Nanobody design against a ribonuclease P protein

A tyrosine on one helix marks this site on the ribonuclease P protein component of a Clostridiales bacterium, alongside a second helix and the C-terminal tail. The binder is a nanobody. All complexes here are models, and all outcomes are predictions rather than measurements.

Target: MLKTTQTLRWNYEFSRVYKRGKFATGRYLSVHCFKRSPSLKHNQTRIPIDIVRVGFTNGHGRRTAVARNRAKRLLRAAFSVYEPSVKKGYDIVFLMKATVDLPTYQEVEKELGRHLSKLDLLIDGE

Starting nanobody: DVQLQASGGGSVQAGGSLRLSCVASQNILSKMQTGWYRQVPGSQRERVALILGRFTALAGSVEGRFTISRDNAKNSIYLQMNNLKPEDSAVYYCRAYHGETYWGQGTQVTVSS

Predicted starting complex, target first:
Amino acid sequence: MLKTTQTLRWNYEFSRVYKRGKFATGRYLSVHCFKRSPSLKHNQTRIPIDIVRVGFTNGHGRRTAVARNRAKRLLRAAFSVYEPSVKKGYDIVFLMKATVDLPTYQEVEKELGRHLSKLDLLIDGE
Amino acid sequence: DVQLQASGGGSVQAGGSLRLSCVASQNILSKMQTGWYRQVPGSQRERVALILGRFTALAGSVEGRFTISRDNAKNSIYLQMNNLKPEDSAVYYCRAYHGETYWGQGTQVTVSS
């Protein structure tokens, strides 16, 4: 991960993204994003506006730790392709849907890019 | 510094096709957000197409007529332009982004009725 990318750590942070953010969804995964205000804090400490924070999750029903970890590895690998182009100041959650089969890396990468673009999360021009 | 060279512009009649090429001086396009922009005198430069990893996007005005692609072995990106219209006439620029922005020199596309 870049130095300007941090990991979401707390359940309430995920819940905030889901409840107050926007999302894009497709066959294999969804992306949820929440634009942070400059005043947003965790434990009385301001969260820097010049970072992006990310979480990688599974939908309900993916039962084994091995399968859940593979799903997260696919999401993280796909995200790394887009990471240099992702706008700062957002909390973003990537959720692999608990479908019958995990998609290929190629399918994850393509769909993840489409969602980032739809949510206007990719840096565009100068 | 990355240098980009665009080529393939020219004059065609409406309905015709052109293929633009953009070659980078270094083998880094596979890691960059790259694309094509166009500018008509007196207007702002507008994005026509984007490629980043396996994701591609086209401006609505050219969707179904233009295709963007990348050939990592040739360190190049391409814009295939089909069914050209007079409103597609512009100077076309390639761009690469990875924390910093690099622009190619323009290549003129002129579509006559």
């Amino acid at each position: 991960m870049l130095k300007t990318t941090q990991t979401l750590r707390w359940n309430y942070e995920f819940s905030r993204v889901y409840k107050r953010g926007k999302f894009a969804t497709g066959r294999y995964l969804s992306v949820h994003c929440f634009k942070r205000s400059p005043s947003l804090k965790h434990n009385q400490t301001r969260i820097p506006i010049d970072i992006v924070r990310v979480g990688f999750t599974n939908g309900h029903g993916r039962r084994t730790a091995v399968a859940r970890n593979r799903a997260k590895r696919l999401l993280r690998a796909a995200f790394s392709v887009y990471e240099p182009s992702v706008k700062k100041g957002y909390d973003i959650v990537f959720l692999m849907k608990a479908t019958v089969d995990l998609p290929t890396y190629q399918e994850v990468e393509k769909e993840l890019g489409r969602h980032l673009s739809k949510l206007d999360l990719l840096i565009d021009g100068e | 510094d990355v240098q980009l060279q665009a080529s393939g512009g020219g004059s065609v009649q409406a309905g015709g096709s052109l293929r633009l090429s953009c070659v980078a001086s270094q083998n880094i396009l596979s890691k960059m957000q790259t694309g094509w922009y166009r500018q008509v005198p007196g207007s702002q430069r507008e994005r026509v197409a984007l490629i980043l990893g396996r994701f591609t996007a086209l401006a609505g005005s050219v969707e179904g007529r233009f295709t963007i692609s990348r050939d990592n072995a040739k360190n190049s990106i391409y814009l295939q332009m089909n069914n050209l219209k007079p409103e597609d006439s512009a100077v076309y620029y390639c761009r690469a982004y990875h924390g910093e922005t690099y622009w190619g020199q323009g290549t003129q596309v002129t579509v006559s009725s």

Numbering runs sequentially along each chain, not by an antibody scheme. Mutations are always in the nanobody, and each variant is made from and compared with the current lead, initially the starting design.

1. Q: In CDR2, F55 lies against target Y82, G113, R114 and S117, while Y97 in CDR3 rests on target I123. What do F55W and Y97Q do? A: The modelled interface deteriorates sharply, with no reliable placement of the binder. Tryptophan may be too bulky, or glutamine a poor partner for isoleucine.

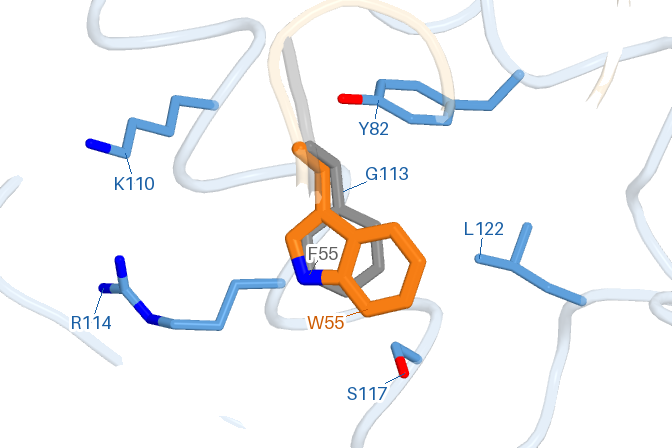
F55W near target Y82, G113 and R114, with the old side chain gray, the new one orange and target residues blue. The close-ups each come from a single predicted structure, whose polar contacts are dashed; some don't hold up in repeat predictions, and the text doesn't count them.

2. Q: Y97 meets target I123, and H98 meets target P84. How do Y97N and H98I fare? A: Predicted binding is weaker. N97 only grazes target G125 and I98 has no stable partner. New contacts from binder R54 and R95 apparently cannot make up for two lost rings.

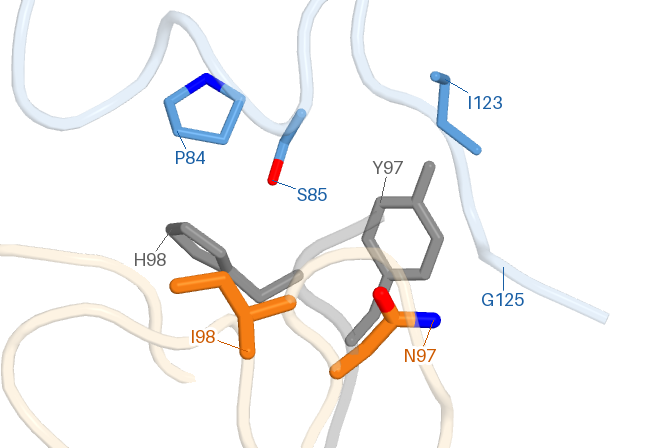
Y97N and H98I near target P84, I123 and G125.

3. Q: Q33 in CDR1 hydrogen-bonds to the target I123 backbone, L52 touches target Y82, and T101 brushes target E126. What follows from Q33V, L52M and T101G? A: Computed binding goes far down, and no dependable pose emerges. Valine's side chain cannot hydrogen-bond, though any of the three mutations could be responsible.

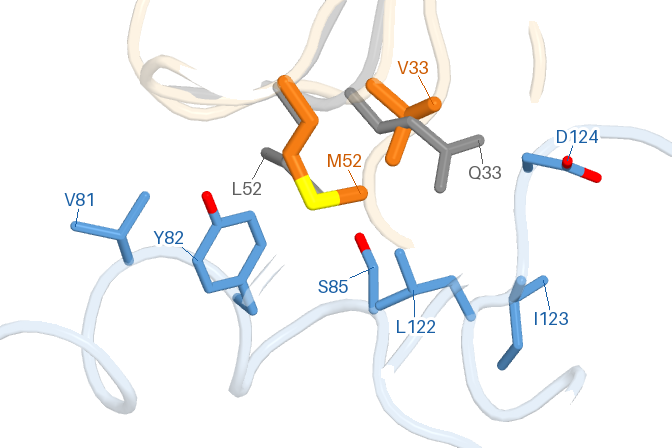
L52M and Q33V near target Y82 and I123.

4. Q: L52 and F55 both contact target Y82, and G53 skims target V81 and E109. What about L52P, G53Y and F55V? A: The modelled interaction gets much weaker, leaving the binder's position uncertain. Adding proline and replacing glycine may distort CDR2.

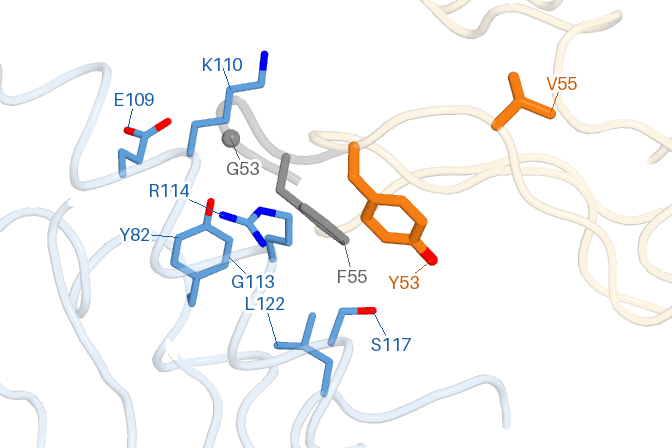
F55V and G53Y, overlaid near target Y82, E109 and G113.

5. Q: F55 spans both target helices, and Y97 lies on target I123. What happens with F55V and Y97F? A: Predicted binding is far weaker, without a trustworthy pose. Valine probably lacks the reach to bridge the helices, but the missing tyrosine hydroxyl may also matter.

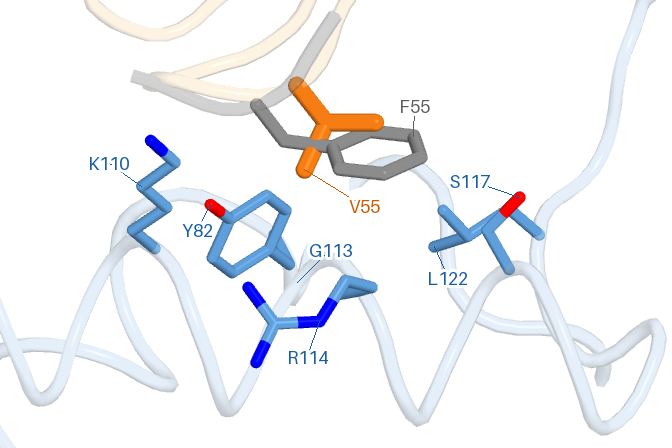
F55V near target Y82, G113 and S117.

6. Q: F55A and Y97E replace the same rings, which face target Y82 and I123. What is the result? A: Computed binding drops steeply, and the complex is poorly defined. Alanine likely leaves a gap, while glutamate brings charge to a nonpolar contact.

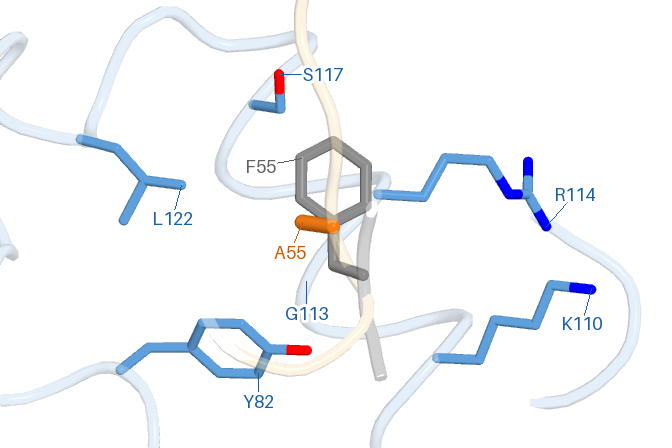
F55A near target Y82, G113 and R114.

7. Q: What if F55R and Y97L take over the contacts around target G113 and I123? A: The modelled interface deteriorates badly, yielding no credible arrangement. Arginine may be repelled by target K110 and R114, and leucine lacks tyrosine's flat face.

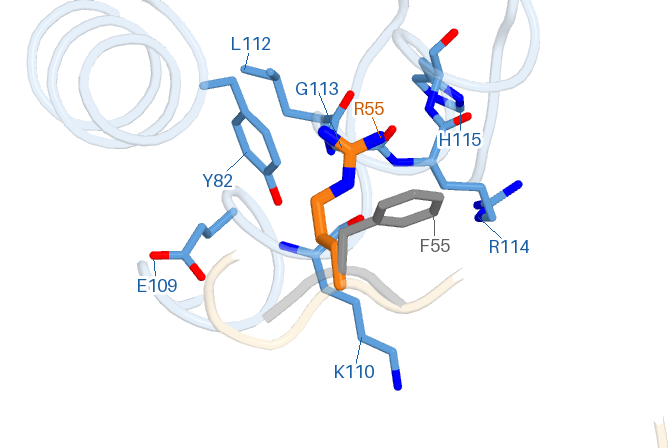
F55R, overlaid near target Y82, K110 and R114.

8. Q: L52 rests against target Y82, and Y97 against target I123. How do L52R and Y97H compare? A: Predicted binding is much weaker, and the binder finds no convincing seat. Both mutations add polarity to hydrophobic contacts, a plausible cause.

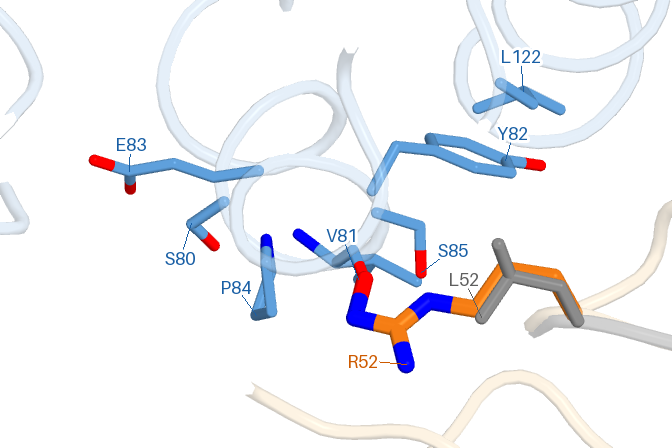
L52R near target V81, Y82 and L122.

9. Q: R54 touches target Q106 and forms a salt bridge and a backbone hydrogen bond with target E109. R95 contacts target G125. What do R54S and R95H change? A: Computed binding is essentially unchanged, and the current lead stays. S54 keeps the backbone bond and adds another hydrogen bond to E109, while H95 still meets G125. The salt bridge thus seems replaceable.

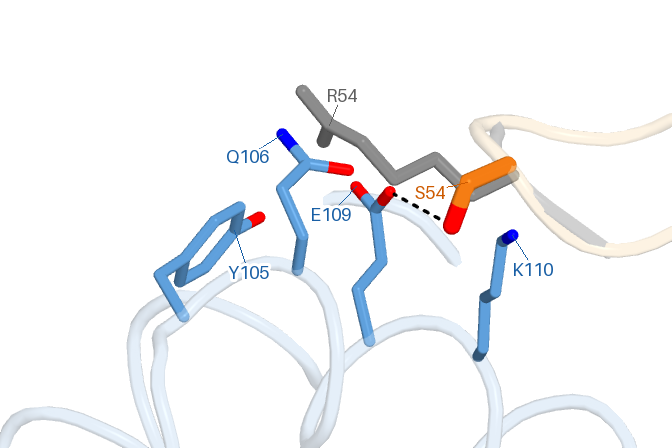
R54S near target Q106 and E109.

10. Q: A57 in CDR2 has no lasting target contact, and H98 sits on target P84. What comes of A57E and H98Y? A: The modelled interface improves, making this the current lead. E57 reaches far enough to hydrogen-bond with target S117, and Y98 stays on P84. Aromatic rings pair well with proline, so either mutation may contribute.

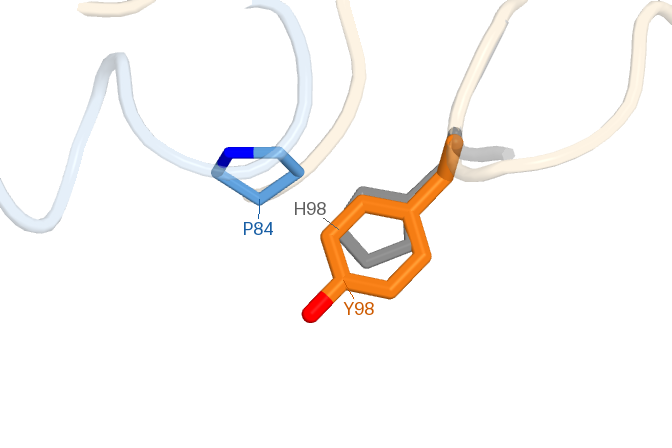
H98Y beside target P84.

11. Q: S30 in CDR1 has no regular partner, L52 touches target Y82, and R95 contacts target G125 and bonds to its backbone. What do S30D, L52I and R95F bring? A: Predicted binding is stronger, and all three are carried forward. I52 meets target V81, Y82 and L122, suggesting that its branched shape fills this hydrophobic patch better. D30 makes no firm contact and F95 only brushes G125, whose backbone now bonds to binder T101.

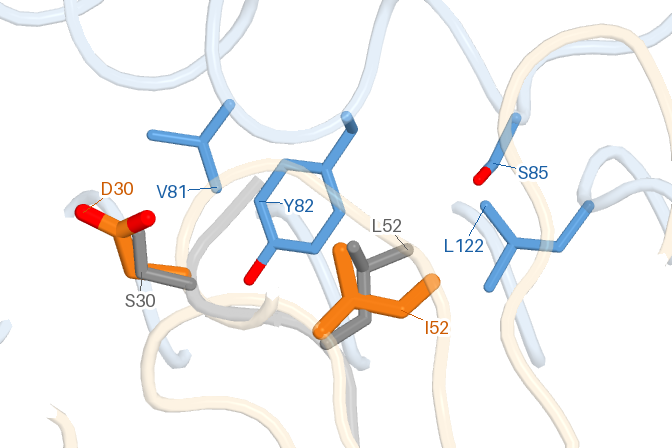
L52I and S30D near target V81, Y82 and L122.

12. Q: I52 nestles among target V81, Y82 and L122, and G53 grazes target V81 and E109. What happens with I52V and G53Y? A: The modelled interaction gets far weaker. The binder adopts another pose, with V52 on target Y18 and Y53 on target Y18 and K19. The original site may have no room for a ring at binder position 53.

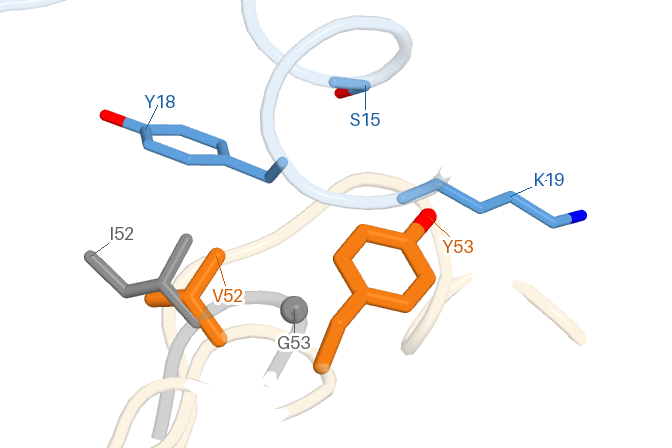
I52V and G53Y, overlaid near target Y18 and K19.

13. Q: Y97 now covers target S85 and I123, and T101 touches and hydrogen-bonds to target G125. How do Y97E and T101S fare? A: Computed binding goes down heavily, with no settled pose. Serine keeps a hydroxyl, so exchanging a ring for a charge is the likelier cause.

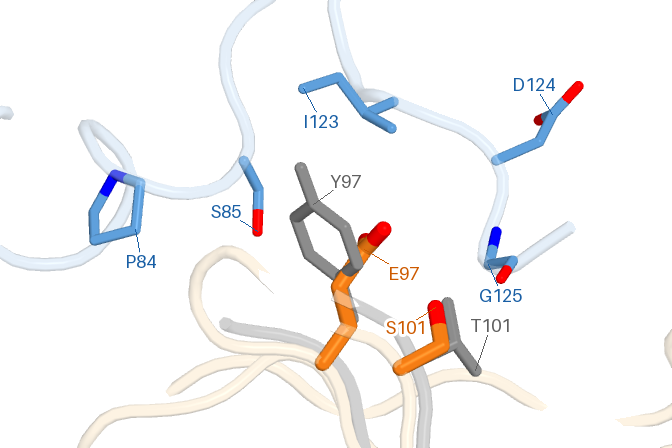
Y97E and T101S, overlaid near target S85, I123 and G125.

14. Q: K31 in CDR1 has no consistent target contact, and T101 bonds to the target G125 backbone. What follows from K31R and T101D? A: The modelled interaction gets stronger, and this variant becomes the current lead. R31 forms a salt bridge with target E83, bonds to the target S80 backbone and lies along target V81 and P84, probably helped by its broad guanidinium group. D101 bonds to the target E126 backbone, although binder Q33 loses a bond to target S85.

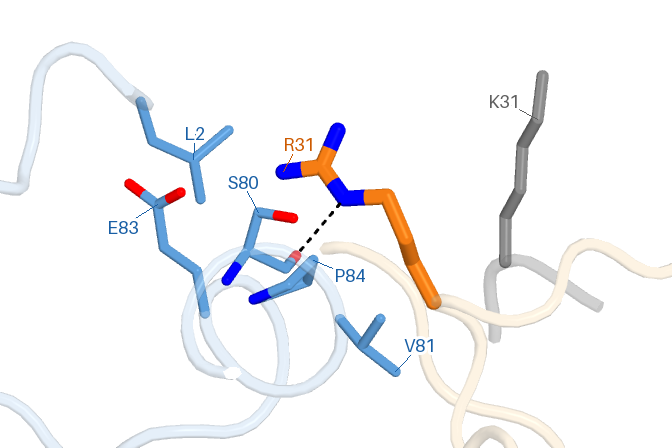
K31R near target S80, E83 and P84.

15. Q: D30 just skims target V81, and Y98 rests on target P84. What do D30L and Y98G do? A: Predicted binding is much weaker, and the placement becomes unreliable. Glycine removes the ring from P84 and may loosen CDR3, though D30L could share the blame.

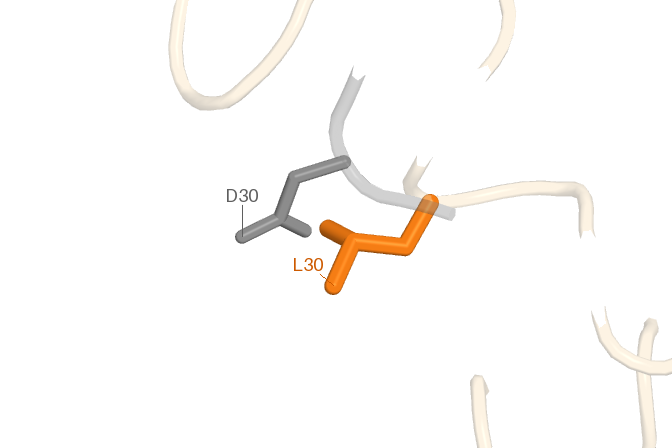
D30L in overlay, with no target residue close enough to draw.

16. Q: R31 engages target S80, V81, E83 and P84, E57 bonds to target S117, and D101 to target E126. What about R31K, E57A and D101T? A: The modelled interface deteriorates greatly. K31 merely grazes P84, A57 loses the S117 bond, and T101 returns to target G125. Positive charge alone appears insufficient to reproduce the contacts of R31.

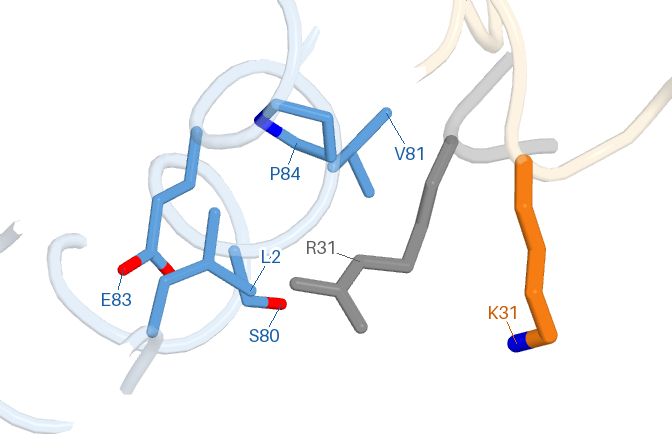
R31K near target S80, E83 and P84.

17. Q: I52 contacts target V81, Y82 and L122, and D101 bonds to the target E126 backbone. What results from I52L and D101S? A: Computed binding goes down. L52 reaches only Y82, and S101 has no lasting partner. Binder R31 also loses target S80, V81 and E83, so these contacts may depend on one another.

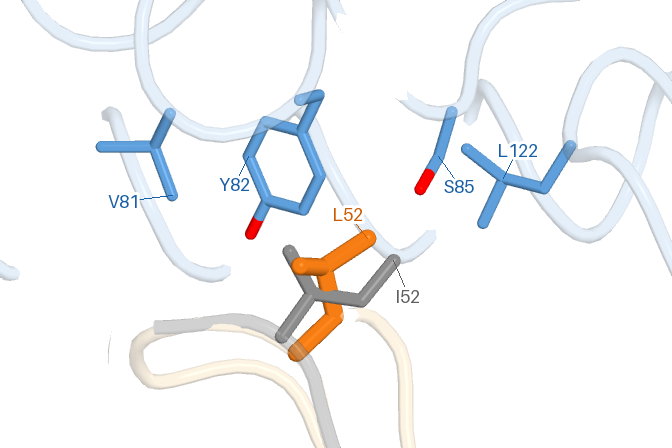
I52L near target V81, Y82 and L122.

18. Q: F55 bridges the target helices, Y97 covers target S85 and I123, and D101 bonds to target E126. How do F55Y, Y97F and D101G compare? A: Predicted binding is far weaker. Both rings keep their partners, but G101 has none, and binder R31 again loses target S80, V81 and E83. Losing D101 may unsettle the interface; the contacts do not show whether the hydroxyl changes also matter.

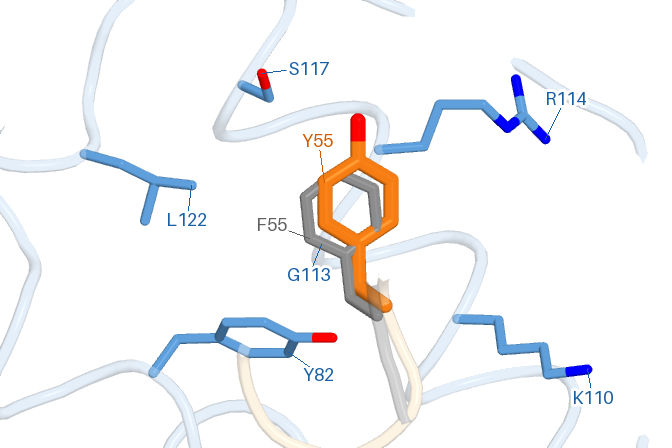
F55Y near target Y82, G113 and S117.

The best design overall is variant 14, which carries S30D, K31R, L52I, A57E, R95F, H98Y and T101D. Its interface is modelled with confidence, and its predicted binding is far stronger than that of the starting design.

Final nanobody: DVQLQASGGGSVQAGGSLRLSCVASQNILDRMQTGWYRQVPGSQRERVALIIGRFTELAGSVEGRFTISRDNAKNSIYLQMNNLKPEDSAVYYCFAYYGEDYWGQGTQVTVSS

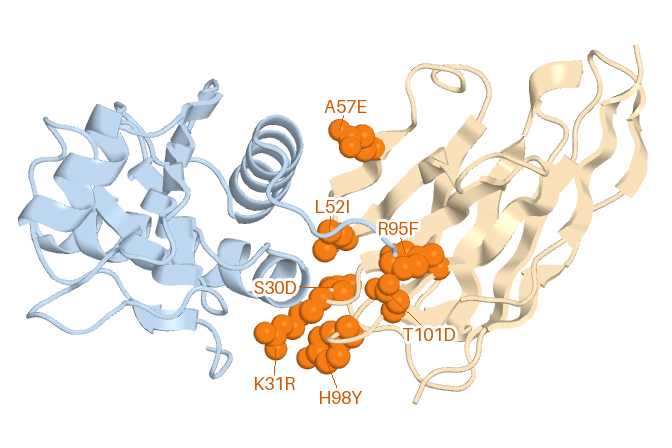
The final complex, with the target pale blue, the binder pale orange and side chains that differ from the start as orange spheres.

No mutation is tested alone, so the preferences are inferences. The predictions favor a hydrophobic center around target Y82, with binder I52 also reaching target V81 and L122, and F55 lying across target G113, R114 and S117. They favor tyrosines at binder positions 97 and 98, covering target S85, I123 and P84.

Around this center, they favor binder R31 for target S80 and E83, E57 for target S117, and D101 for the target E126 backbone. Binder Q33, Y37, R47 and W103 also hold the target's tail, from I123 to E126. Binder position 54 appears to accept arginine or serine opposite target E109, and position 95 seems tolerant too. The predictions argue against replacing F55 or Y97, putting charge into the hydrophobic center, adding bulk at G53, or stripping the ring from position 98.